Engineer: The binder covers a mostly helical surface of Halothiobacillus dephospho-CoA kinase, where hydrophobic side chains lie among arginines.

The target is MALFVGLTGGIASGKSTVARLLSARNIPVIDTDLISRELVEPGQPCLNELCQHFGPEILNEDGHLNRKTLREKIFTDSSARAVLETILHPQIRRIAKERAEQSATQAPYVLVVVPLLADPKVQPHYQWLDYVVGVRATPAIQKARLLERPGIDPPLADQMISAQSSDRERDAIVNEWIVNTGDLTTLARQVDQCHHKLLMLTAERTSSE

The starting binder, a 78-residue minibinder, is MMTLNEAFEELERLDPSERAEFAIRFIRENLGIDSLDEEIERAIRAIFSSNSTQEDREDFIRLVVFYAAGDDDFFFSE

This is the structural model for those sequences.
């Protein structure tokens, strides 16, 4: 009944700003990055599985996951990354779909944020999305935003931008682009236009059912 | 300053016996990691000398990029 709308985009493109603007219009937002953080909170089964595999040293004294320690273990064990993905990614996908379905009864569409949706390893698991909105910025804007982070210099920022799927790869899966020029007023106008288009698409779907 | 895509093309072109040393050089020269600890170098040599696929090698270099950036969330992202 409701549309399931994916939101994707490159690093530092402005996806979170677009999601906030749509959330302000009472659109449910299912963010896979937030789900991944929830899955590894103290007491969660996924955290217990990670500890069983990598040992209790991946935990801080307060029981929270030490992400830096886990990251370092992944580098020292060539199979460790596959274990991490096997434990977490199926649960992220399951919960994202469940929450989207639950939210669909209360809204004309549901936004599902999947940053890496254009990745061939990710895309097959999200084929239930009806429509994909992409957020893009020029490499210069992405780079300027990355340089605000501590420890990132211009060459590293360039490498981070190139390490993700290109806008050409995203073109293959994106139905509509929102272009972040750095100006919030312009961005908000594009989000408003996108929102109204999504409402029209939802109305057309309901009419043909 | 070699780009990531140029490094990936070079890894595909190189003889398998040369790939680990190239990857170590690329990381040191292009990603701002002035020294690699012995365990990380050993992991590189294992990954790049074990008949890995090109996809595996590229994925590992991307992992190193985000490690160098201090990005704690990269491994958890969809």
């Amino acid at each position: 009944m409701a549309l399931f709308v994916g939101l994707t985009g490159g690093i530092a493109s402005g996806k979170s700003t677009v999601a906030r603007l749509l959330s302000a219009r009472n659109i449910p937002v299912i963010d896979t990055d937030l789900i991944s953080r929830e899955l590894v909170e103290p007491g969660q089964p996924c955290l217990n599985e990670l500890c069983q595999h990598f040992g209790p040293e991946i935990l801080n004294e307060d029981g929270h996951l030490n992400r830096k320690t886990l990251r370092e273990k992944i580098f020292t064990d060539s199979s460790a990354r596959a274990v991490l993905e096997t434990i977490l990614h199926p649960q992220i996908r399951r919960i994202a779909k469940e929450r989207a379905e639950q939210s669909a009864t209360q809204a004309p569409y549901v936004l599902v944020v999947v940053p890496l949706l254009a990745d061939p390893k990710v895309q097959p698991h999200y084929q239930w999305l009806d429509y994909v909105v992409g957020v893009r910025a020029t490499p210069a804007i992405q780079k300027a935003r990355l340089l605000e982070r501590p420890g990132i210099d211009p060459p590293l920022a360039d490498q981070m931008i190139s390490a993700q799927s290109s806008d050409r790869e995203r073109d293959a899966i994106v139905n509509e682009w929102i272009v972040n020029t750095g100006d919030l007023t312009t961005l908000a106008r594009q989000v408003d236009q996108c929102h109204h288009k999504l409402l029209m698409l939802t109305a057309e779907r309901t009419s043909s059912e | 300053m070699m780009t990531l895509n140029e490094a990936f093309e070079e890894l595909e072109r190189l003889d398998p016996s040369e790939r680990a040393e190239f990857a170590i050089r690329f990381i040191r020269e292009n990603l701002g990691i002035d020294s690699l600890d012995e365990e990380i170098e050993r992991a590189i040599r294992a990954i790049f000398s074990s008949n890995s696929t090109q996809e595996d090698r590229e994925d590992f270099i991307r992992l190193v990029v985000f490690y160098a950036a201090g990005d704690d969330d990269f491994f958890f992202s969809e």

How do they meet?

Analyst: Binder helix 4 lies against target F75 and M160, while helix 5 and the tail reach target R37, R67, R71 and R93. Structures and outcomes alike are computed predictions, with nothing measured in a lab.

Engineer: Taking the start as the working design, what does L4->I/D59->P do?

Analyst: It is expected to hurt badly, leaving no reliable pose. In binder helix 1, L4 packs on target S162 and A163, while D59 in helix 4 forms a salt bridge with target K121. Proline removes that charge and may distort the helix, though isoleucine could share the blame.

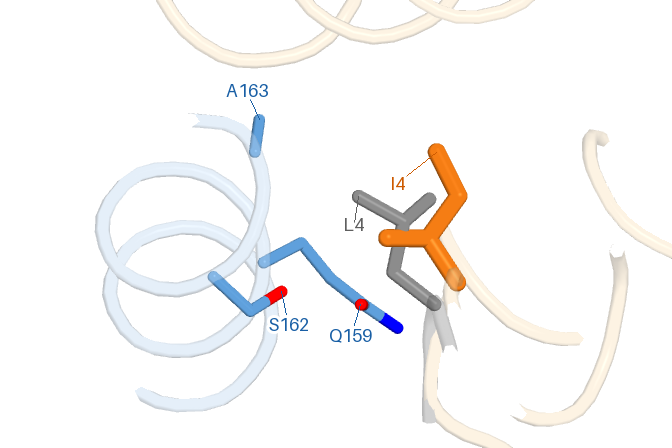
L4->I laid onto the earlier pose near target Q159, S162 and A163, with the old side chain gray, the new one orange and target residues blue. These views use one predicted model apiece and draw its polar contacts as dashes; the text follows the consensus of the predictions, so the two can differ.

Engineer: What about Y67->Q/D71->Q?

Analyst: That candidate is expected to hurt. Binder Q67 keeps the tyrosine's contacts with target R71 and F75 and adds a hydrogen bond to that arginine, while loop residue Q71 bonds to target R149. But binder I47 and F66 lose target S78 and I11, so the new bonds may not repay the lost packing.

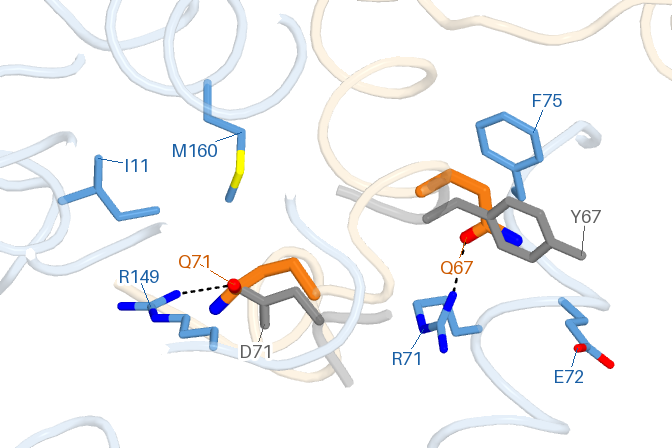
Y67->Q/D71->Q with target R71, F75 and R149.

Engineer: And E55->N/F66->N, both in helix 4?

Analyst: The pair is expected to hurt. Binder E55 gives up its salt bridge with target K121, and F66 its packing on target I11, M160 and A163. Neither asparagine finds a steady partner, and a small polar group seems a poor match for the ring's hydrophobic patch.

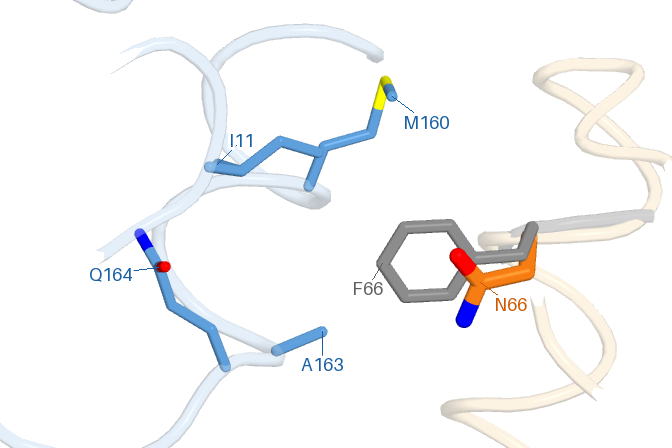
F66->N with target I11, M160 and A163.

Engineer: How does F26->L/F66->Y/G70->F fare?

Analyst: It is expected to hurt severely, and the model cannot place the binder with confidence. Beforehand, binder F26 and G70 only graze target Q159 and R71. A hydroxyl in F66's hydrophobic patch or a ring replacing the flexible loop glycine could be responsible, but the substitutions cannot be separated.

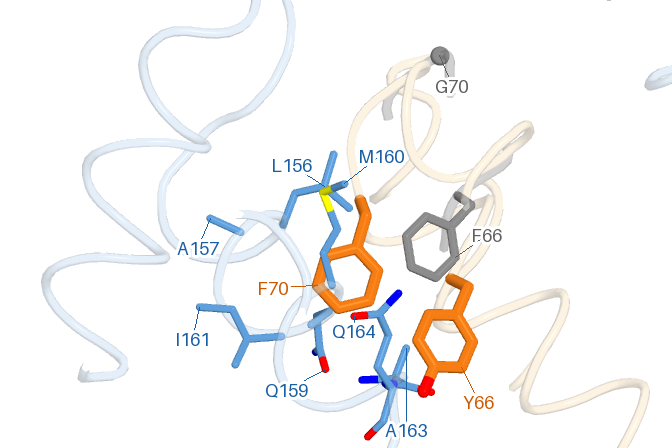
F66->Y/G70->F laid onto the earlier pose near target L156, M160 and A163.

Engineer: What happens with L4->F/A69->V?

Analyst: This is expected to hurt a great deal, with no dependable pose. Binder A69 sits against target I152 and M160, and L4 against target S162 and A163. Both side chains grow, so crowding is plausible.

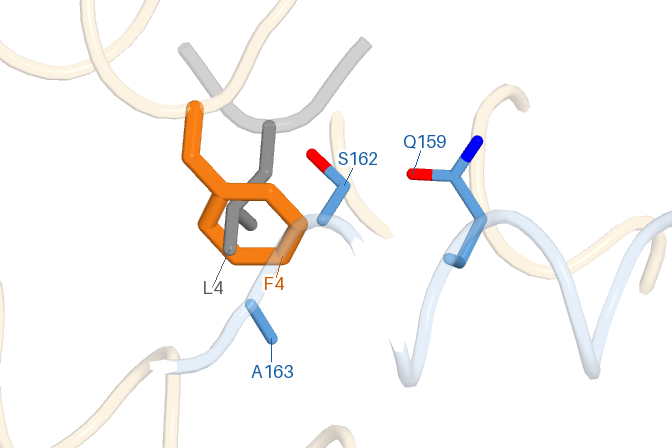
L4->F with target Q159, S162 and A163.

Engineer: And L4->D/E78->K?

Analyst: Together they are expected to hurt heavily, leaving the binding mode uncertain. The binder's terminal E78 forms a salt bridge with target R93 and hydrogen bonds with target H89 and Y126. Lysine would bring positive charge toward that arginine, while aspartate replaces L4's hydrophobic packing with a charge. Either could be costly.

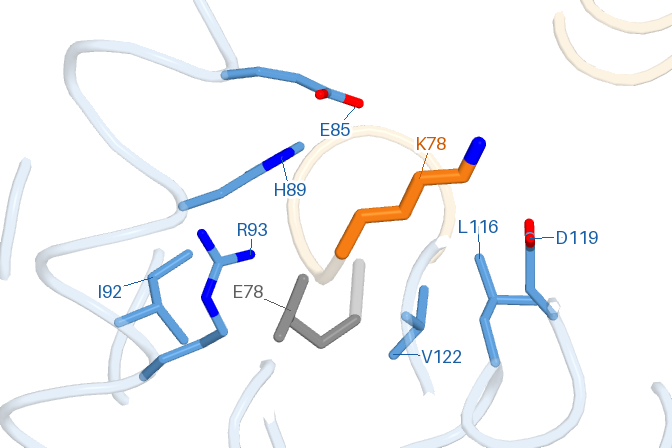
E78->K with target H89, I92 and R93.

Engineer: What does L63->A/F74->Y give?

Analyst: It is expected to help, and becomes the working design. In helix 4, binder A63 keeps the leucine's contact with target F75 but releases target R81. In helix 5, Y74 now brushes that arginine, where phenylalanine had no steady partner. Binder F76 also gains a backbone hydrogen bond to target S36. Perhaps the smaller side chain lets helix 5 settle.

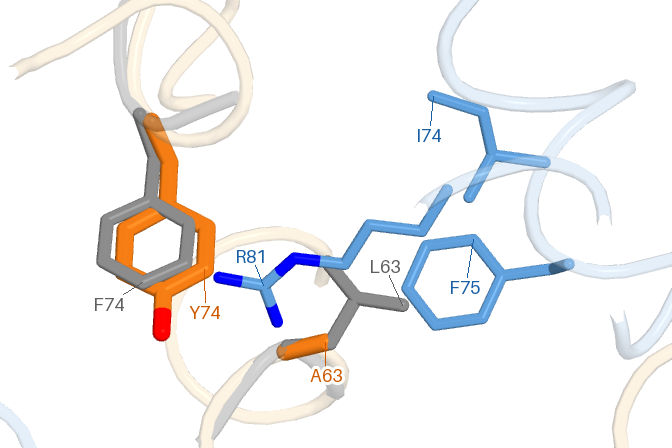
L63->A/F74->Y with target I74, F75 and R81.

Engineer: How about L31->V/E39->D/A68->M/G70->S?

Analyst: The set is expected to hurt sharply, and no convincing pose emerges. Binder L31 and E39, which rest on target Q159 and T76, both shorten. Methionine may overfill A68's place against target L156, and serine may restrict the G70 loop. No single cause stands out.

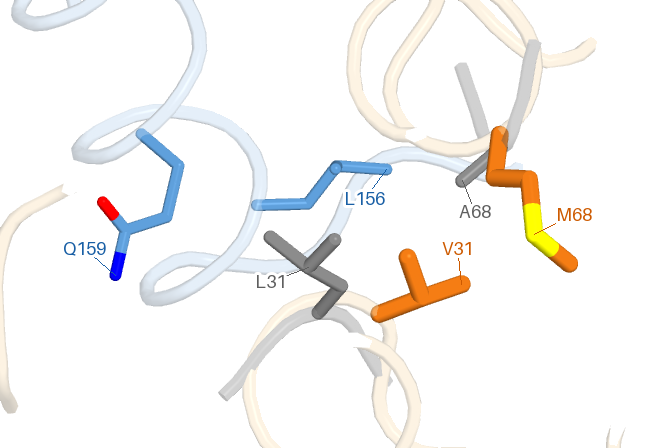
L31->V/A68->M laid onto the earlier pose near target L156 and Q159.

Engineer: And F26->W/R62->K/V65->I?

Analyst: These are expected to help, and all carry forward. In helix 2, binder W26 packs against target Q159, which phenylalanine only skimmed. I65 keeps valine's contacts with target Q159 and M160, and K62 stays on target A163 without arginine's hydrogen bond. Binder M2 and L4 lose their backbone bonds to Q159, so fuller packing may outweigh the lost bonds.

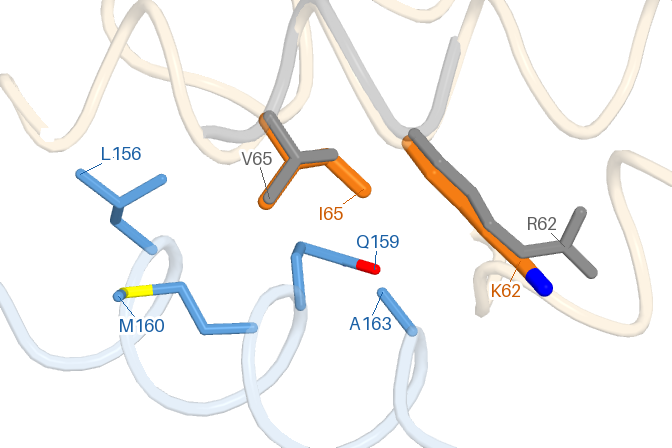
V65->I/R62->K with target Q159, M160 and A163.

Engineer: What follows from E55->N/D59->Q/F76->S?

Analyst: The candidate is expected to hurt. Binder positions 55 and 59 both lose their salt bridges with target K121. Serine at 76 hydrogen-bonds to target S36 but abandons the ring's packing on target L65, R67, L70, L84 and L88. Emptying that largely hydrophobic pocket probably contributes.

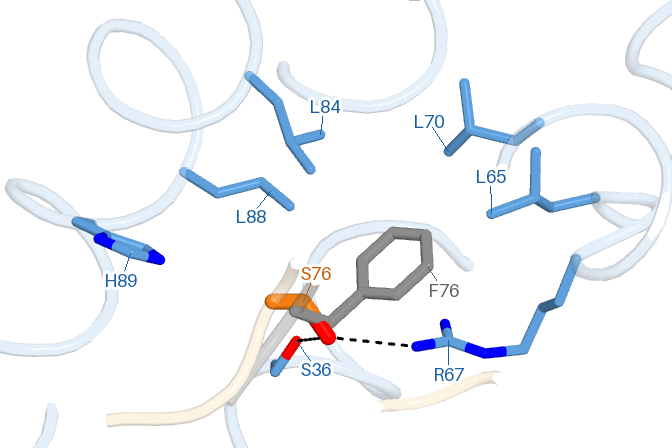
F76->S with target S36, L70, L84 and L88.

Engineer: What about N30->D/E39->I?

Analyst: They are expected to hurt. Binder position 30 remains marginal beside target P155, and I39 in helix 3 touches target T76 as glutamate did. Elsewhere, binder D71 gains a salt bridge with target R149, but D73 loses its own with target R67 and approaches the like-charged target D33. The local contacts explain little.

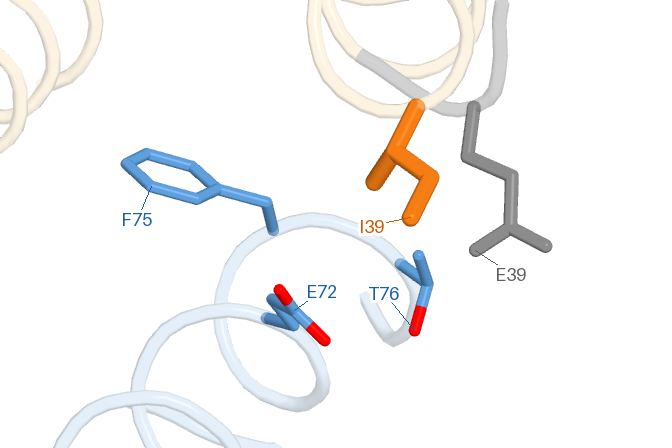
E39->I with target E72, F75 and T76.

Engineer: And I27->A/I47->F?

Analyst: This pair is expected to help, so the working design takes both. Neither new residue has a steady target contact, and binder position 47 actually loses target S78. Binder M1, M2 and L31 gain contacts with target P155, Q159 and L156, while some others disappear. A shift in the binder's own packing is possible, but the contacts do not settle it.

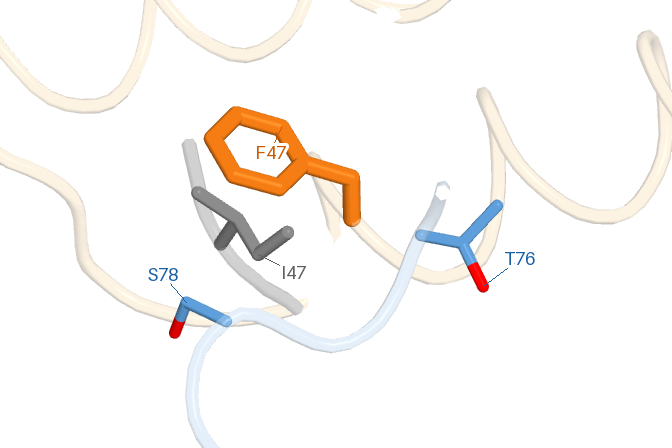
I47->F with target T76 and S78.

Engineer: How does I65->W/F76->L do?

Analyst: It is expected to hurt greatly, with no trustworthy pose. Tryptophan may be too bulky where binder I65 meets target Q159 and M160. Leucine, though hydrophobic, may underfill the space binder F76 occupies among target R67, L70, R71 and L84.

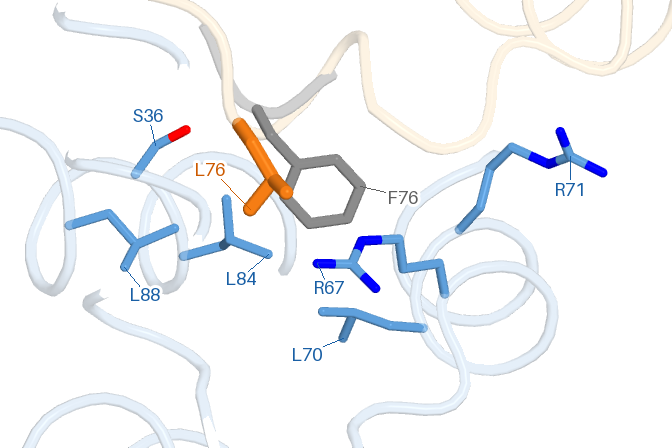
F76->L with target R67, L70, R71 and L84.

Engineer: What of W26->N/N30->Y/Y67->M/Y74->W?

Analyst: The combination is expected to hurt substantially. Binder N26 loses target Q159, although Y30 now packs there. M67 keeps target R71 and F75 but loses E72, and W74 still only grazes target R81. Binder D71 and D72 lose salt bridges with target R149 and R67, though D73 regains R67. Removing the rings at 26 and 67 may matter, but neither is isolated.

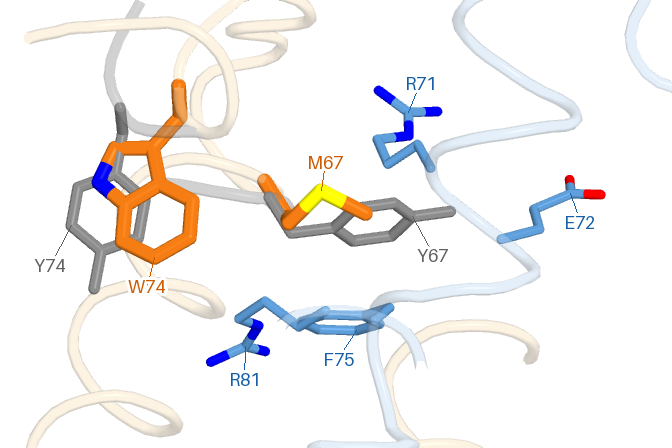
Y67->M/Y74->W with target R71, E72, F75 and R81.

Engineer: And E39->R/D71->I?

Analyst: That is expected to hurt strongly. Binder R39 turns an unfavorable charge pairing with target E72 into a salt bridge, but I71 trades aspartate's bridge with target R149 for packing on target M160. Binder A43, E55 and A69 also lose contacts. The loop may need its acid more than helix 3 needs a new ion pair.

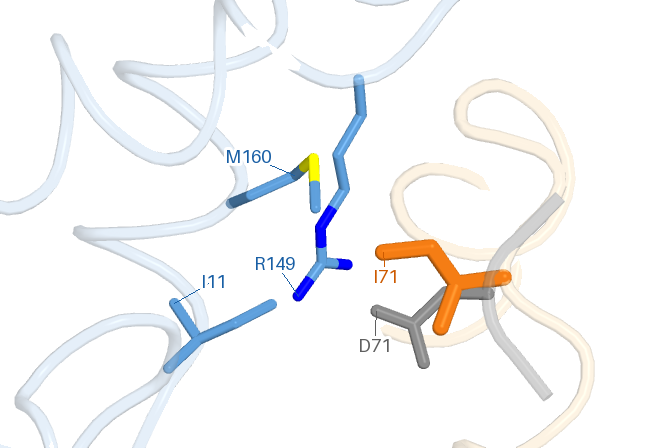
D71->I with target I11, R149 and M160.

Engineer: What does M2->A/E55->M change?

Analyst: It is expected to make little difference, and the working design stays. Near the binder's N-terminus, position 2 loses its backbone hydrogen bond to target Q159, and M1 leaves target P155. M55 cannot keep the salt bridge with target K121. These contacts appear dispensable here, which suggests the earlier E55->N candidates suffered mainly from their other substitutions.

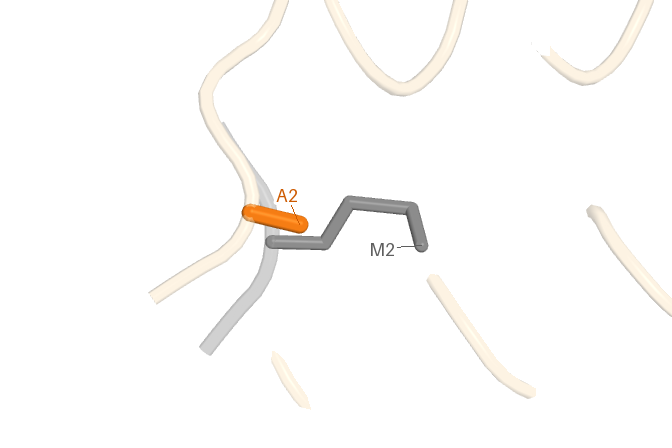
M2->A, with no target residue close enough to be drawn.

Engineer: How about E38->P/E39->I/I40->M/F60->H?

Analyst: The group is expected to help and is kept. Binder I39 packs on target E72, removing the meeting of like charges. M40 retains isoleucine's contact with target F75, H60 still just skims that ring, and P38 has no steady contact. Binder Y74 gains hydrogen bonds to target R81, while D59 loses target K121. Charge relief may contribute, but E39->I also appeared in a losing candidate, so it cannot take the credit alone.

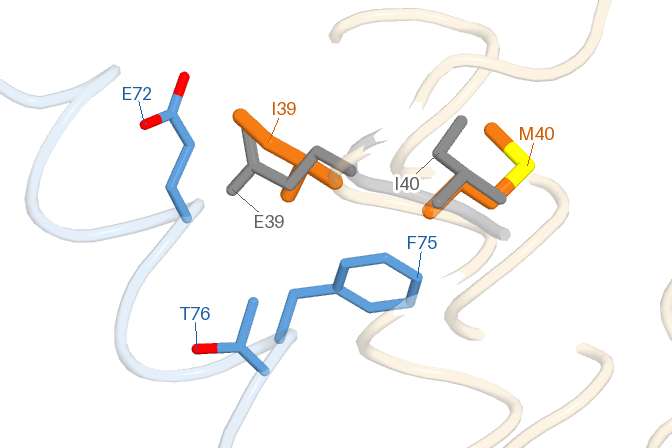
E39->I/I40->M with target E72, F75 and T76.

Engineer: Which design is best overall?

Analyst: The one just reached, predicted to be far better than the start, with a confidently modelled interface.

Its sequence is MMTLNEAFEELERLDPSERAEFAIRWARENLGIDSLDPIMERAIRAFFSSNSTQEDREDHIKAVIFYAAGDDDYFFSE

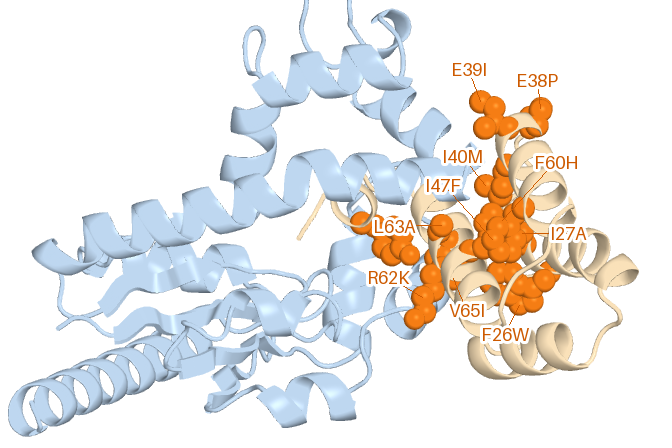
The final complex, with the target pale blue, the binder pale orange and side chains that differ from the start as orange spheres.

Engineer: So what does this target want from a binder?

Analyst: The predictions favor a close hydrophobic fit along helix 4. Binder I65 and F66 cover target M160, Y67 lies on target R71 and F75, and small alanines suit positions 63, 68 and 69. Binder F76 supplies a ring for the pocket by target L70 and L84. Around these, L4 rests on target A163, W26 on target Q159 and M40 on target F75.

They also favor acids facing the target's arginines: binder D71 at R149, D72 at R67 and R71, D73 at R37, and E78 at R93. Binder Y74 offers hydrogen bonds to target R81, whereas salt bridges to target K121 look optional.

The predictions argue against replacing the rings at binder positions 66, 67 and 76, enlarging 68 or 69, putting tryptophan at 65 or proline at 59, changing L4 or G70, and removing the acid at 71 or 78. Every candidate combines substitutions, so each preference remains an inference.